# Interface mutations in a nanobody designed against a histidine kinase

The target was a histidine kinase from Adonisia turfae, possibly a single domain of it.

Target sequence: MLQDGRNIPKARRGVQSSPQGRFLSVNPALAKFYGYDSPQEMIEQITNIGKQLYVDLERRAEFRELLDQQGFVKDFEYRCYRKDGDIIWAQIDARSVKDNNGNVLYYEGIVQDITERKRREDELKRQLEELQIEIDHKKREEEVKSLTSSTYFQEAQEEISDVNLDEFWS

Starting nanobody, numbered sequentially along the chain: QVQLQESGGGLVQPGGSLRLSCAASGSVSGINKEGWYRQPPGKQREWVATIIWNGIINYADSVKGRFAISRDNAKNTVYLQMNDLKPEDTAVYYCNAIKGTRDSWGQGTQVTVSS

The two are predicted to dock like this:
């Protein structure tokens, strides 16, 4: 039952920013997410969102291009720096707000913290890689053992005494 | 893998200065962030200062105006110039680097501010 979630909705991290790459309005939840004590501190200290916040400048350029081309971005993921330099992952839904002439007045969006999801995904990928390495190792062991056994049962096996075991795994 | 080694700690009187160094070695290309943290006696480790790969610098409020972080890319070394030292600055100072998803930490250097 989700009734209690309606009374205490998940903290939304709201943002408005200018086309020049400055924050115009942020709420306390977003300021806390980036490690600032208040929205005012965040707005004052971050004078260039791309240079100061984005880990990947190419990703910032892609975000701006999408907003310019289609007027909105959905489920856009990016890495960003907290005030102390720690790296966190964010997901933003954003749109352009334009005047009657089509000029962008500001961008607005909602930011989600996806850091724990990304860390979990990386850990699972590492675990799958380790399992694949162990599987490959066992396959090489079984193939060496099978080749050795076949060699012992067959007299005409002089040509296989220096077989490169890595070729059998390929 | 990045390896970090701090140096420059010591005993100093209140109002004095020290400069800490953090030499990085190993796979140092592509470091995103380098920083200093400290652990005062009996307290949790706390952030002091950070420099990002593009030169952006941030300080904890407690050291702003007294400490200065800088980087010498030719030597792969980050410095922390500590001026106007106070007894509450007494701590083990740790150098930190982030490369990709990995944190690296030095062994720490002791700074003691005492009359």
């Amino acid at each position: 039952m989700l009734q209690d979630g309606r009374n205490i909705p998940k903290a939304r991290r709201g943002v408005q920013s200018s086309p020049q790459g400055r924050f115009l309005s942020v709420n306390p939840a977003l300021a806390k997410f980036y490690g600032y004590d208040s929205p005012q501190e965040m707005i004052e200290q971050i004078t260039n969102i791309g240079k100061q916040l984005y880990v990947d400048l190419e990703r910032r350029a892609e975000f701006r291009e999408l907003l310019d081309q289609q007027g909105f971005v959905k489920d856009f993921e990016y890495r960003c720096y907290r005030k102390d330099g720690d790296i966190i992952w964010a997901q933003i839904d954003a749109r352009s707000v334009k005047d009657n002439n089509g000029n962008v007045l500001y961008y607005e969006g909602i930011v989600q913290d996806i850091t724990e999801r990304k860390r979990r995904e990386d850990e699972l990928k590492r675990q799958l890689e380790e399992l694949q390495i162990e599987i490959d190792h066992k396959k090489r062991e079984e193939e060496v053992k099978s080749l050795t056994s076949s060699t012992y049962f067959q007299e005409a096996q002089e040509e296989i005494s220096d077989v490169n075991l890595d070729e059998f795994w390929s | 893998q990045v390896q970090l080694q701090e140096s420059g700690g010591g005993l100093v009187q209140p109002g004095g200065s020290l400069r800490l160094s953090c030499a990085a070695s190993g796979s140092v290309s592509g470091i995103n962030k380098e920083g200093w943290y400290r652990q005062p006696p009996g307290k949790q480790r706390e952030w002091v200062a950070t420099i990002i790969w593009n030169g952006i610098i941030n300080y904890a409020d407690s050291v702003k105006g007294r400490f200065a972080i800088s980087r010498d890319n030719a030597k792969n070394t980050v410095y922390l110039q500590m001026n106007d030292l106070k007894p509450e600055d007494t701590a083990v100072y740790y150098c930190n680097a982030i490369k990709g998803t990995r944190d690296s930490w030095g062994q720490g250097t002791q700074v003691t501010v005492s009359s």

All structures and effects on binding were computational predictions rather than measurements.

## The CDR2 loop

Candidate 1 combined the binder mutations Trp53Arg and Asn54Gln. Trp53 had rested against target Leu57 and hydrogen-bonded to target Tyr81, while Asn54 had bonded to the backbone of target Lys51. Predicted association was favored over the starting design, making this candidate the incumbent. Arg53 made no stable contact and Gln54 only grazed the target, but binder Asn32 gained a backbone hydrogen bond to target Tyr81. Together, the mutations may have let CDR1 settle closer.

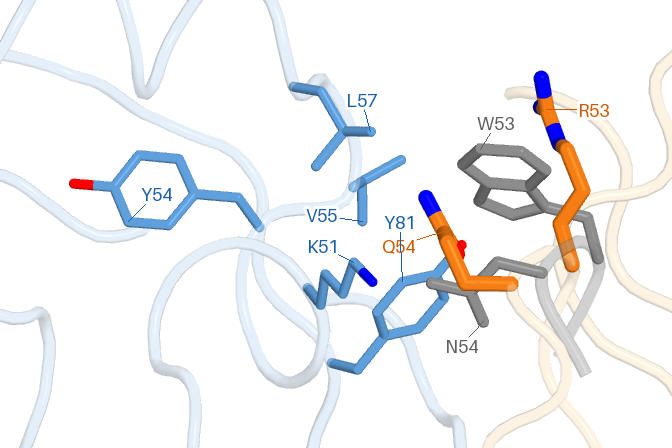
Trp53Arg and Asn54Gln with target Lys51, Tyr54, Val55, Leu57 and Tyr81, showing old side chains in gray, new ones in orange and target residues in blue. The close-ups each come from a single predicted structure, whose polar contacts are dashed; the text follows the consensus of the predictions, so the two can differ.

Candidate 2 carried Ile56Ser, replacing a side chain that lay against target Gln52. The change was predicted to enhance affinity greatly and was kept. Ser56 scarcely reached Gln52, which now met binder Ile52. A small polar residue probably suited this polar neighbor and made room for Ile52.

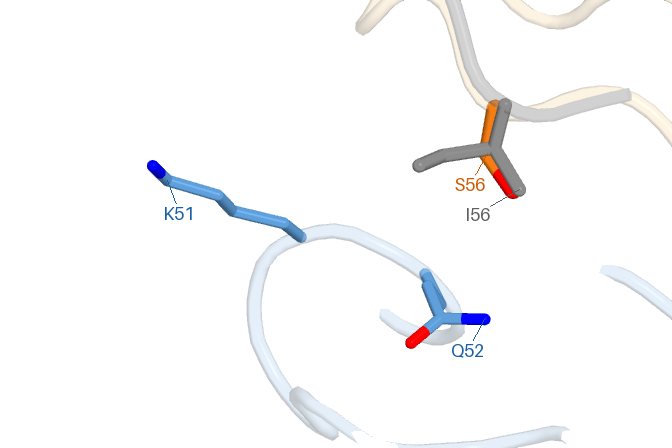
Ile56Ser with target Lys51 and Gln52.

## CDR1 and CDR2 around target Tyr81

Candidate 3 paired Asn32Val with Gln54Trp. Besides its backbone bond, Asn32 had contacted target Tyr81 and Ile87; in the incumbent, Gln54 hydrogen-bonded to the backbone of target Tyr54. With these mutations, modelled binding weakened sharply. No reliable complex emerged, perhaps because both sites exchanged a polar amide for a hydrophobic group.

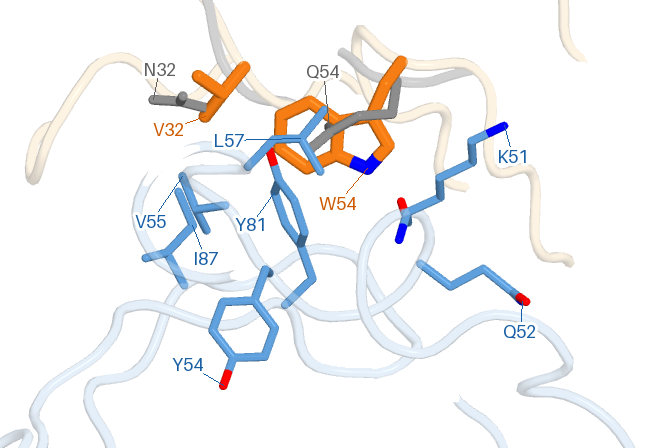
Asn32Val and Gln54Trp overlaid on the incumbent's pose, with target Tyr54, Tyr81 and Ile87.

Candidate 4 introduced Asn32Trp and Ile52Phe at two positions touching target Tyr81. The computed outcome was a large loss of binding. The binder could not be placed with confidence, and the two aromatic groups may have crowded that tyrosine.

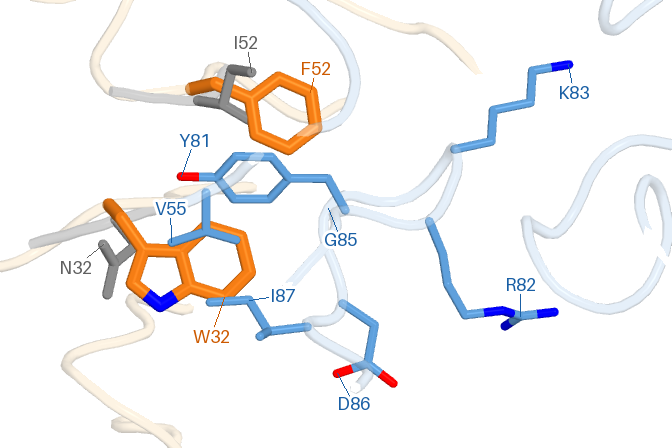
Asn32Trp and Ile52Phe overlaid on the incumbent's pose, with target Val55, Tyr81 and Ile87.

Candidate 5 carried Lys33Phe and Ile52Leu. Lys33 had lain against target Gly85, and Ile52 against target Gln52 and Tyr81. The prediction was a much worse binder, with no dependable pose. Removing a positive charge near target Asp84 and Asp86, or altering the branching at binder position 52, could have been responsible.

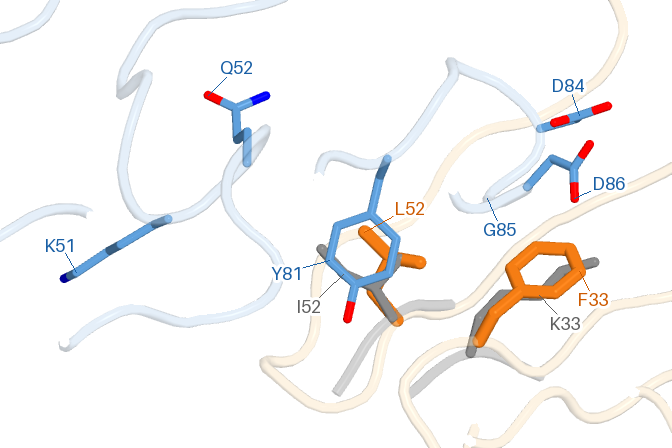
Lys33Phe and Ile52Leu overlaid on the incumbent's pose, with target Gln52, Tyr81, Gly85 and Asp86.

Candidate 6 joined Gln54Leu to the CDR3 mutation Thr101Glu. Gln54 had bonded to the target Tyr54 backbone, whereas Thr101 only brushed target Asp122. Predicted association was strongly disfavored relative to the incumbent, and the pose was uncertain. Leucine's side chain cannot hydrogen-bond, a plausible cause, although the added charge may also have mattered.

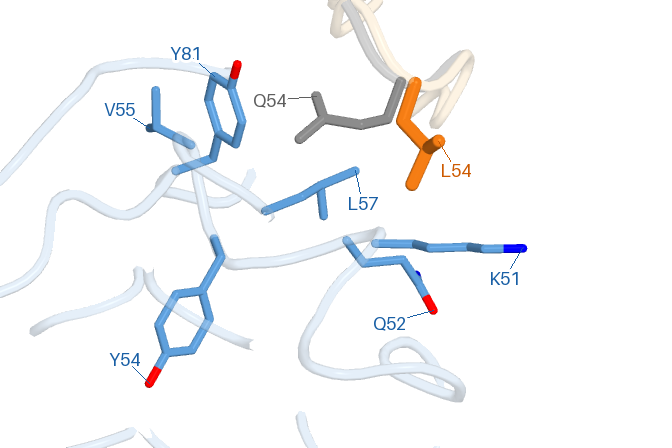
Gln54Leu overlaid on the incumbent's pose, with target Tyr54, Val55 and Leu57.

Candidate 7 made the single mutation Ile52Asn, at the contact with target Gln52 and Tyr81. It was predicted to reduce affinity greatly. No credible complex formed, suggesting that the tyrosine ring needed a nonpolar partner here.

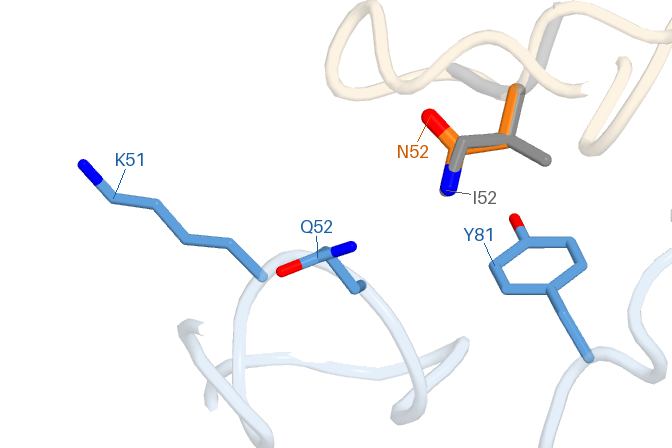
Ile52Asn overlaid on the incumbent's pose, with target Lys51, Gln52 and Tyr81.

## CDR2 along the target's Lys83–Asp84 loop

Candidate 8 combined Ile52Arg, at the same contact, with Asn58Asp. Asn58 had leaned on target Lys83 and hydrogen-bonded to its backbone. With this pair, predicted binding weakened severely, leaving no trustworthy pose. Any attraction between aspartate and the lysine was probably outweighed by placing a long, charged arginine in a packing site.

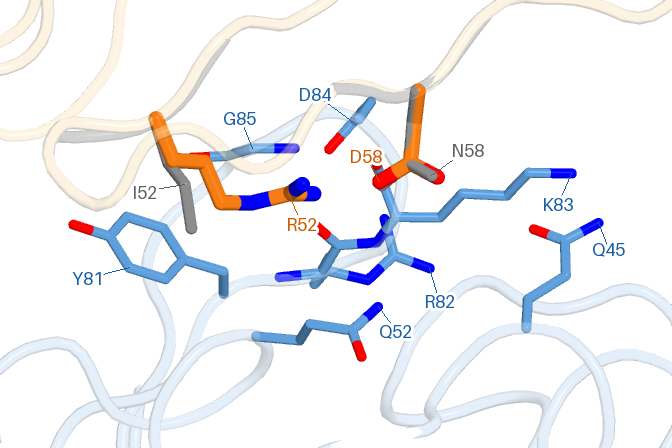
Ile52Arg and Asn58Asp overlaid on the incumbent's pose, with target Gln52, Tyr81 and Lys83.

Candidate 9 carried Ser56Thr and Asn58Tyr, altering the light contact with target Gln52 and the bond to the target Lys83 backbone. The outcome was a large predicted loss of binding. The complex was poorly defined; tyrosine may have been too large to preserve the bond, or threonine may have restored unwanted bulk.

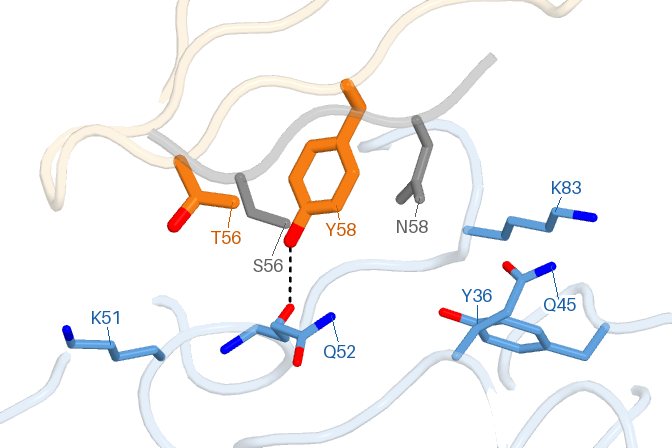
Ser56Thr and Asn58Tyr with target Tyr36, Gln45, Gln52 and Lys83.

Candidate 10 introduced Thr50Ile and Ile52Thr. Thr50 had touched target Asp84 and hydrogen-bonded to its backbone, while Ile52 spanned target Gln52 and Tyr81. The prediction was a worse binder. Ile50 sat against target Asp84 and Gly85 without the bond, and Thr52 retained only Tyr81. Binder Asn32 shifted its packing from target Tyr81 to Val55, and binder Ser56 closed on target Gln52. These adjustments apparently did not repay the lost interactions.

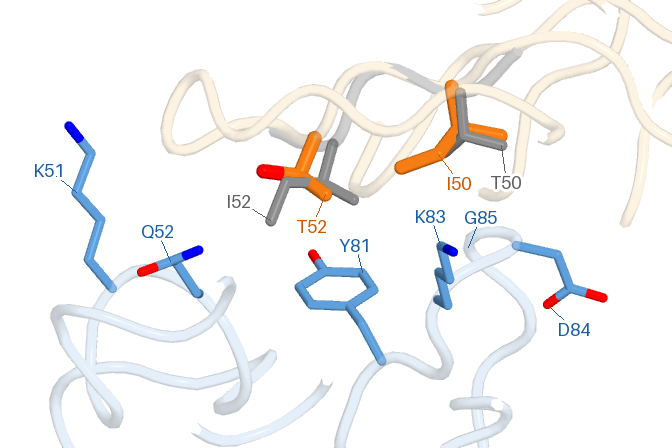
Thr50Ile and Ile52Thr with target Gln52, Tyr81, Asp84 and Gly85.

## CDR3 and its neighboring loops

Candidate 11 paired Asn32Met with Arg102Ala. Asn32 had contacted target Tyr81 and Ile87, while Arg102 had no persistent partner on the target. Computed association was heavily disfavored relative to the incumbent, and no reliable pose was found. Its interface location made Met32 the likelier cause, but an indirect effect through CDR3 remained possible.

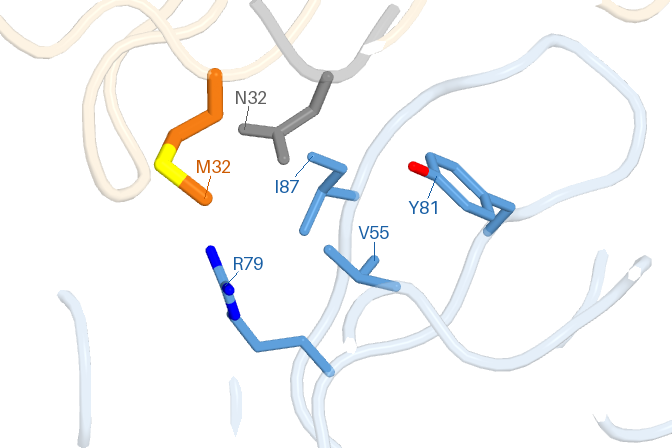
Asn32Met with target Val55, Arg79, Tyr81 and Ile87.

Candidate 12 carried Gln54Thr and Gly100Leu. Gln54 had bonded to the target Tyr54 backbone, and Gly100 had skimmed target Arg79 and Ile87. The pair greatly reduced predicted affinity. Thr54 bonded instead to the backbone of target Lys51 and touched target Lys51 and Leu57, while Leu100 found no lasting contact. The relocated bond or the loss of glycine's flexibility may have been costly.

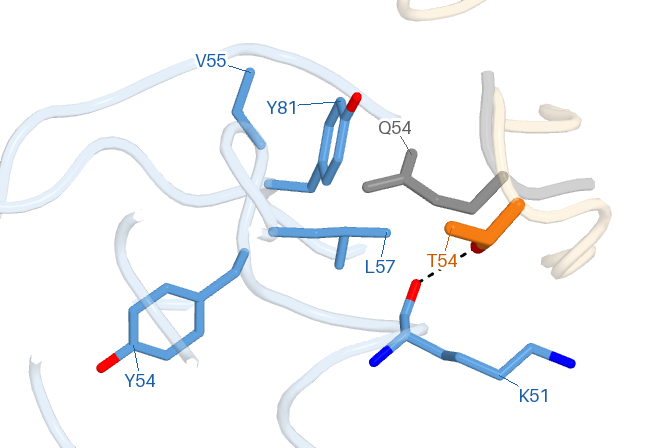
Gln54Thr with target Lys51, Tyr54 and Leu57.

Candidate 13 made Ile98Thr alone, where the isoleucine had packed against target Ile87. With this mutation, modelled binding weakened. Thr98 hardly reached Ile87, and although binder Ser56 gained contact with target Gln52, the diminished hydrophobic packing probably mattered more.

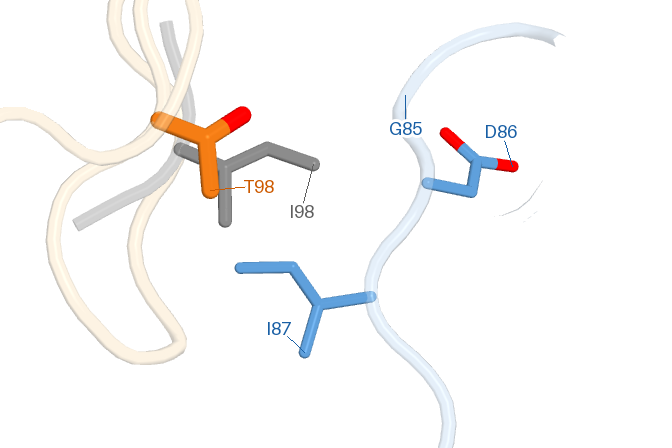
Ile98Thr with target Gly85, Asp86 and Ile87.

Candidate 14 combined Lys33Glu, beside target Gly85, with Gln54Asn, which shortened the residue bonded to target Tyr54. The computed outcome was a large loss of binding, with no well-defined complex. Because Asn54 had been accommodated in the starting design, repulsion between Glu33 and target Asp84 and Asp86 seemed the likelier explanation, though it was not isolated.

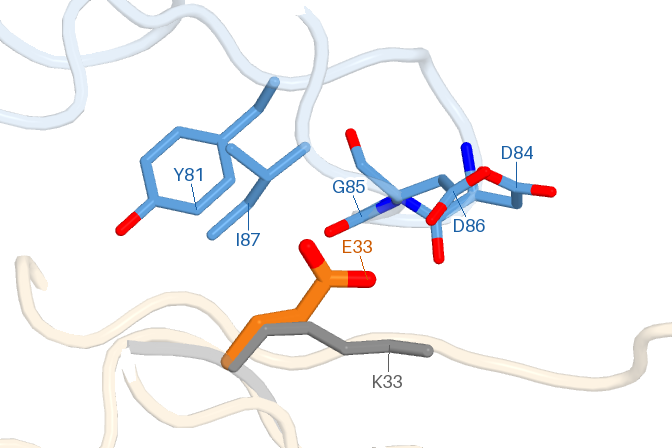
Lys33Glu overlaid on the incumbent's pose, with target Asp84, Gly85 and Asp86.

Candidate 15 carried only Gly100Tyr, at the marginal contact with target Arg79 and Ile87. The prediction was a far worse binder. Tyr100 grazed the same residues, so the contacts did not explain the result. CDR3 may require a backbone shape that glycine adopts most easily.

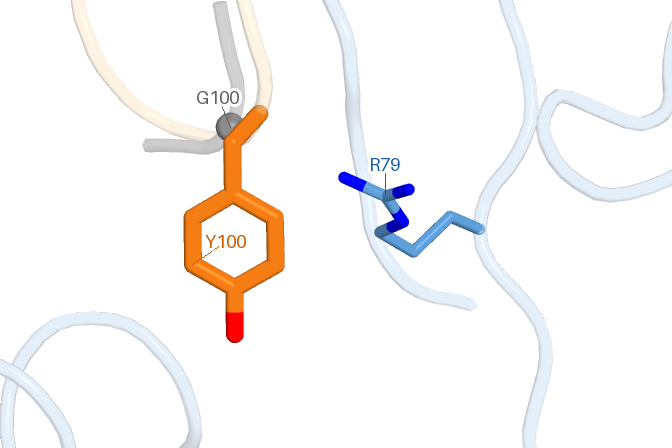
Gly100Tyr with target Arg79.

## The target strand bearing Arg79 and Tyr81

Candidate 16 introduced Ile52Tyr where the isoleucine met target Gln52 and Tyr81. Predicted association was strongly disfavored relative to the incumbent. The binder had no convincing placement, consistent with a site fitted to isoleucine's compact, nonpolar shape.

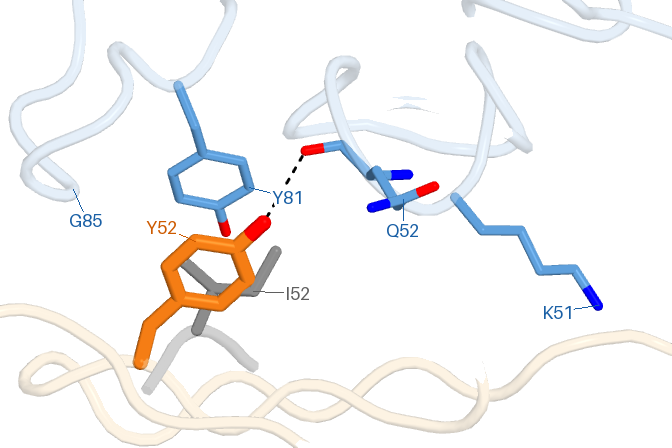
Ile52Tyr with target Lys51, Gln52, Tyr81 and Gly85.

Candidate 17 paired Asn32Glu with Glu34Leu. Asn32 had contacted target Tyr81 and Ile87, whereas Glu34 made no stable target contact. The pair was predicted to enhance affinity and was kept. Glu32 formed a salt bridge with target Arg79, lay against target Val55 and Ile87, and preserved the backbone bond to Tyr81. Leu34 had no steady partner, but binder Arg53 gained a hydrogen bond to the Val55 backbone. The salt bridge plausibly outweighed repulsion from nearby target Asp56, although a contribution from Leu34 could not be excluded.

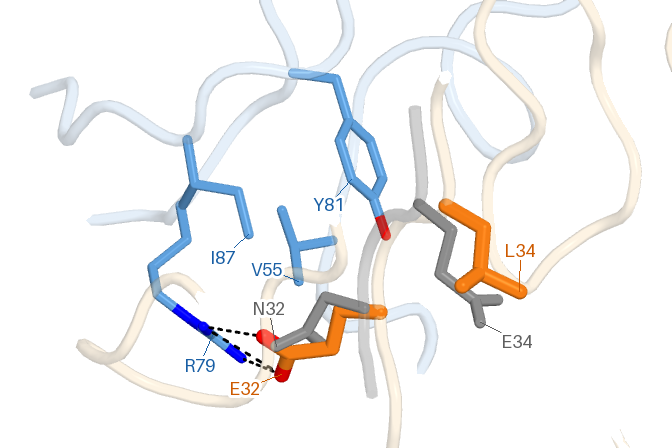
Asn32Glu and Glu34Leu with target Val55, Arg79, Tyr81 and Ile87.

## The whole interface

Candidate 17 was the best design overall, carrying Asn32Glu, Glu34Leu, Trp53Arg, Asn54Gln and Ile56Ser. Its interface was modelled with confidence, and its predicted binding was far better than that of the starting design.

Final sequence: QVQLQESGGGLVQPGGSLRLSCAASGSVSGIEKLGWYRQPPGKQREWVATIIRQGSINYADSVKGRFAISRDNAKNTVYLQMNDLKPEDTAVYYCNAIKGTRDSWGQGTQVTVSS

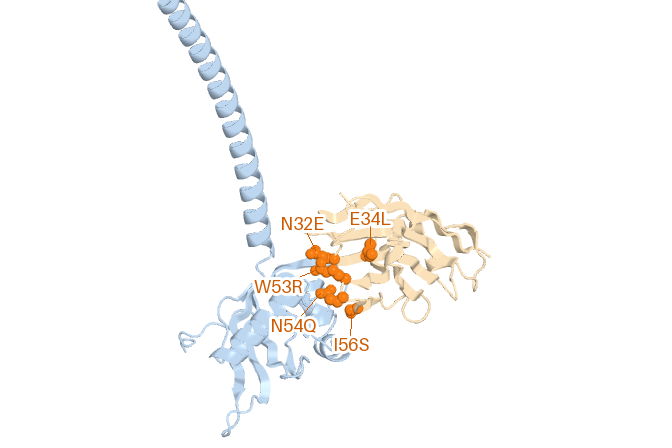
The final complex, with the target in pale blue, the binder in pale orange and side chains that differ from the start as orange spheres.

The predictions favored compact hydrophobic packing, with binder Ile52 against target Gln52 and Tyr81, and binder Ile98 against target Ile87. Around these, they favored polar residues that hydrogen-bonded to the target backbone: binder Thr50 to Asp84, Asn58 to Lys83, Gln54 to Tyr54 and Val55, and Arg53 to Val55. Binder Trp47, never varied, covered target Lys83 and Asp84. The preferred charges were binder Glu32 facing target Arg79 and binder Lys33 beside the acidic stretch around target Gly85, while small residues were preferred at binder Ser56 and Gly100.

Single mutations argued against asparagine or tyrosine at binder position 52, isoleucine at 56, threonine at 98 and tyrosine at 100. Paired mutations argued, less conclusively, against hydrophobic residues at 32, 50 and 54, and against replacing Lys33 or Asn58.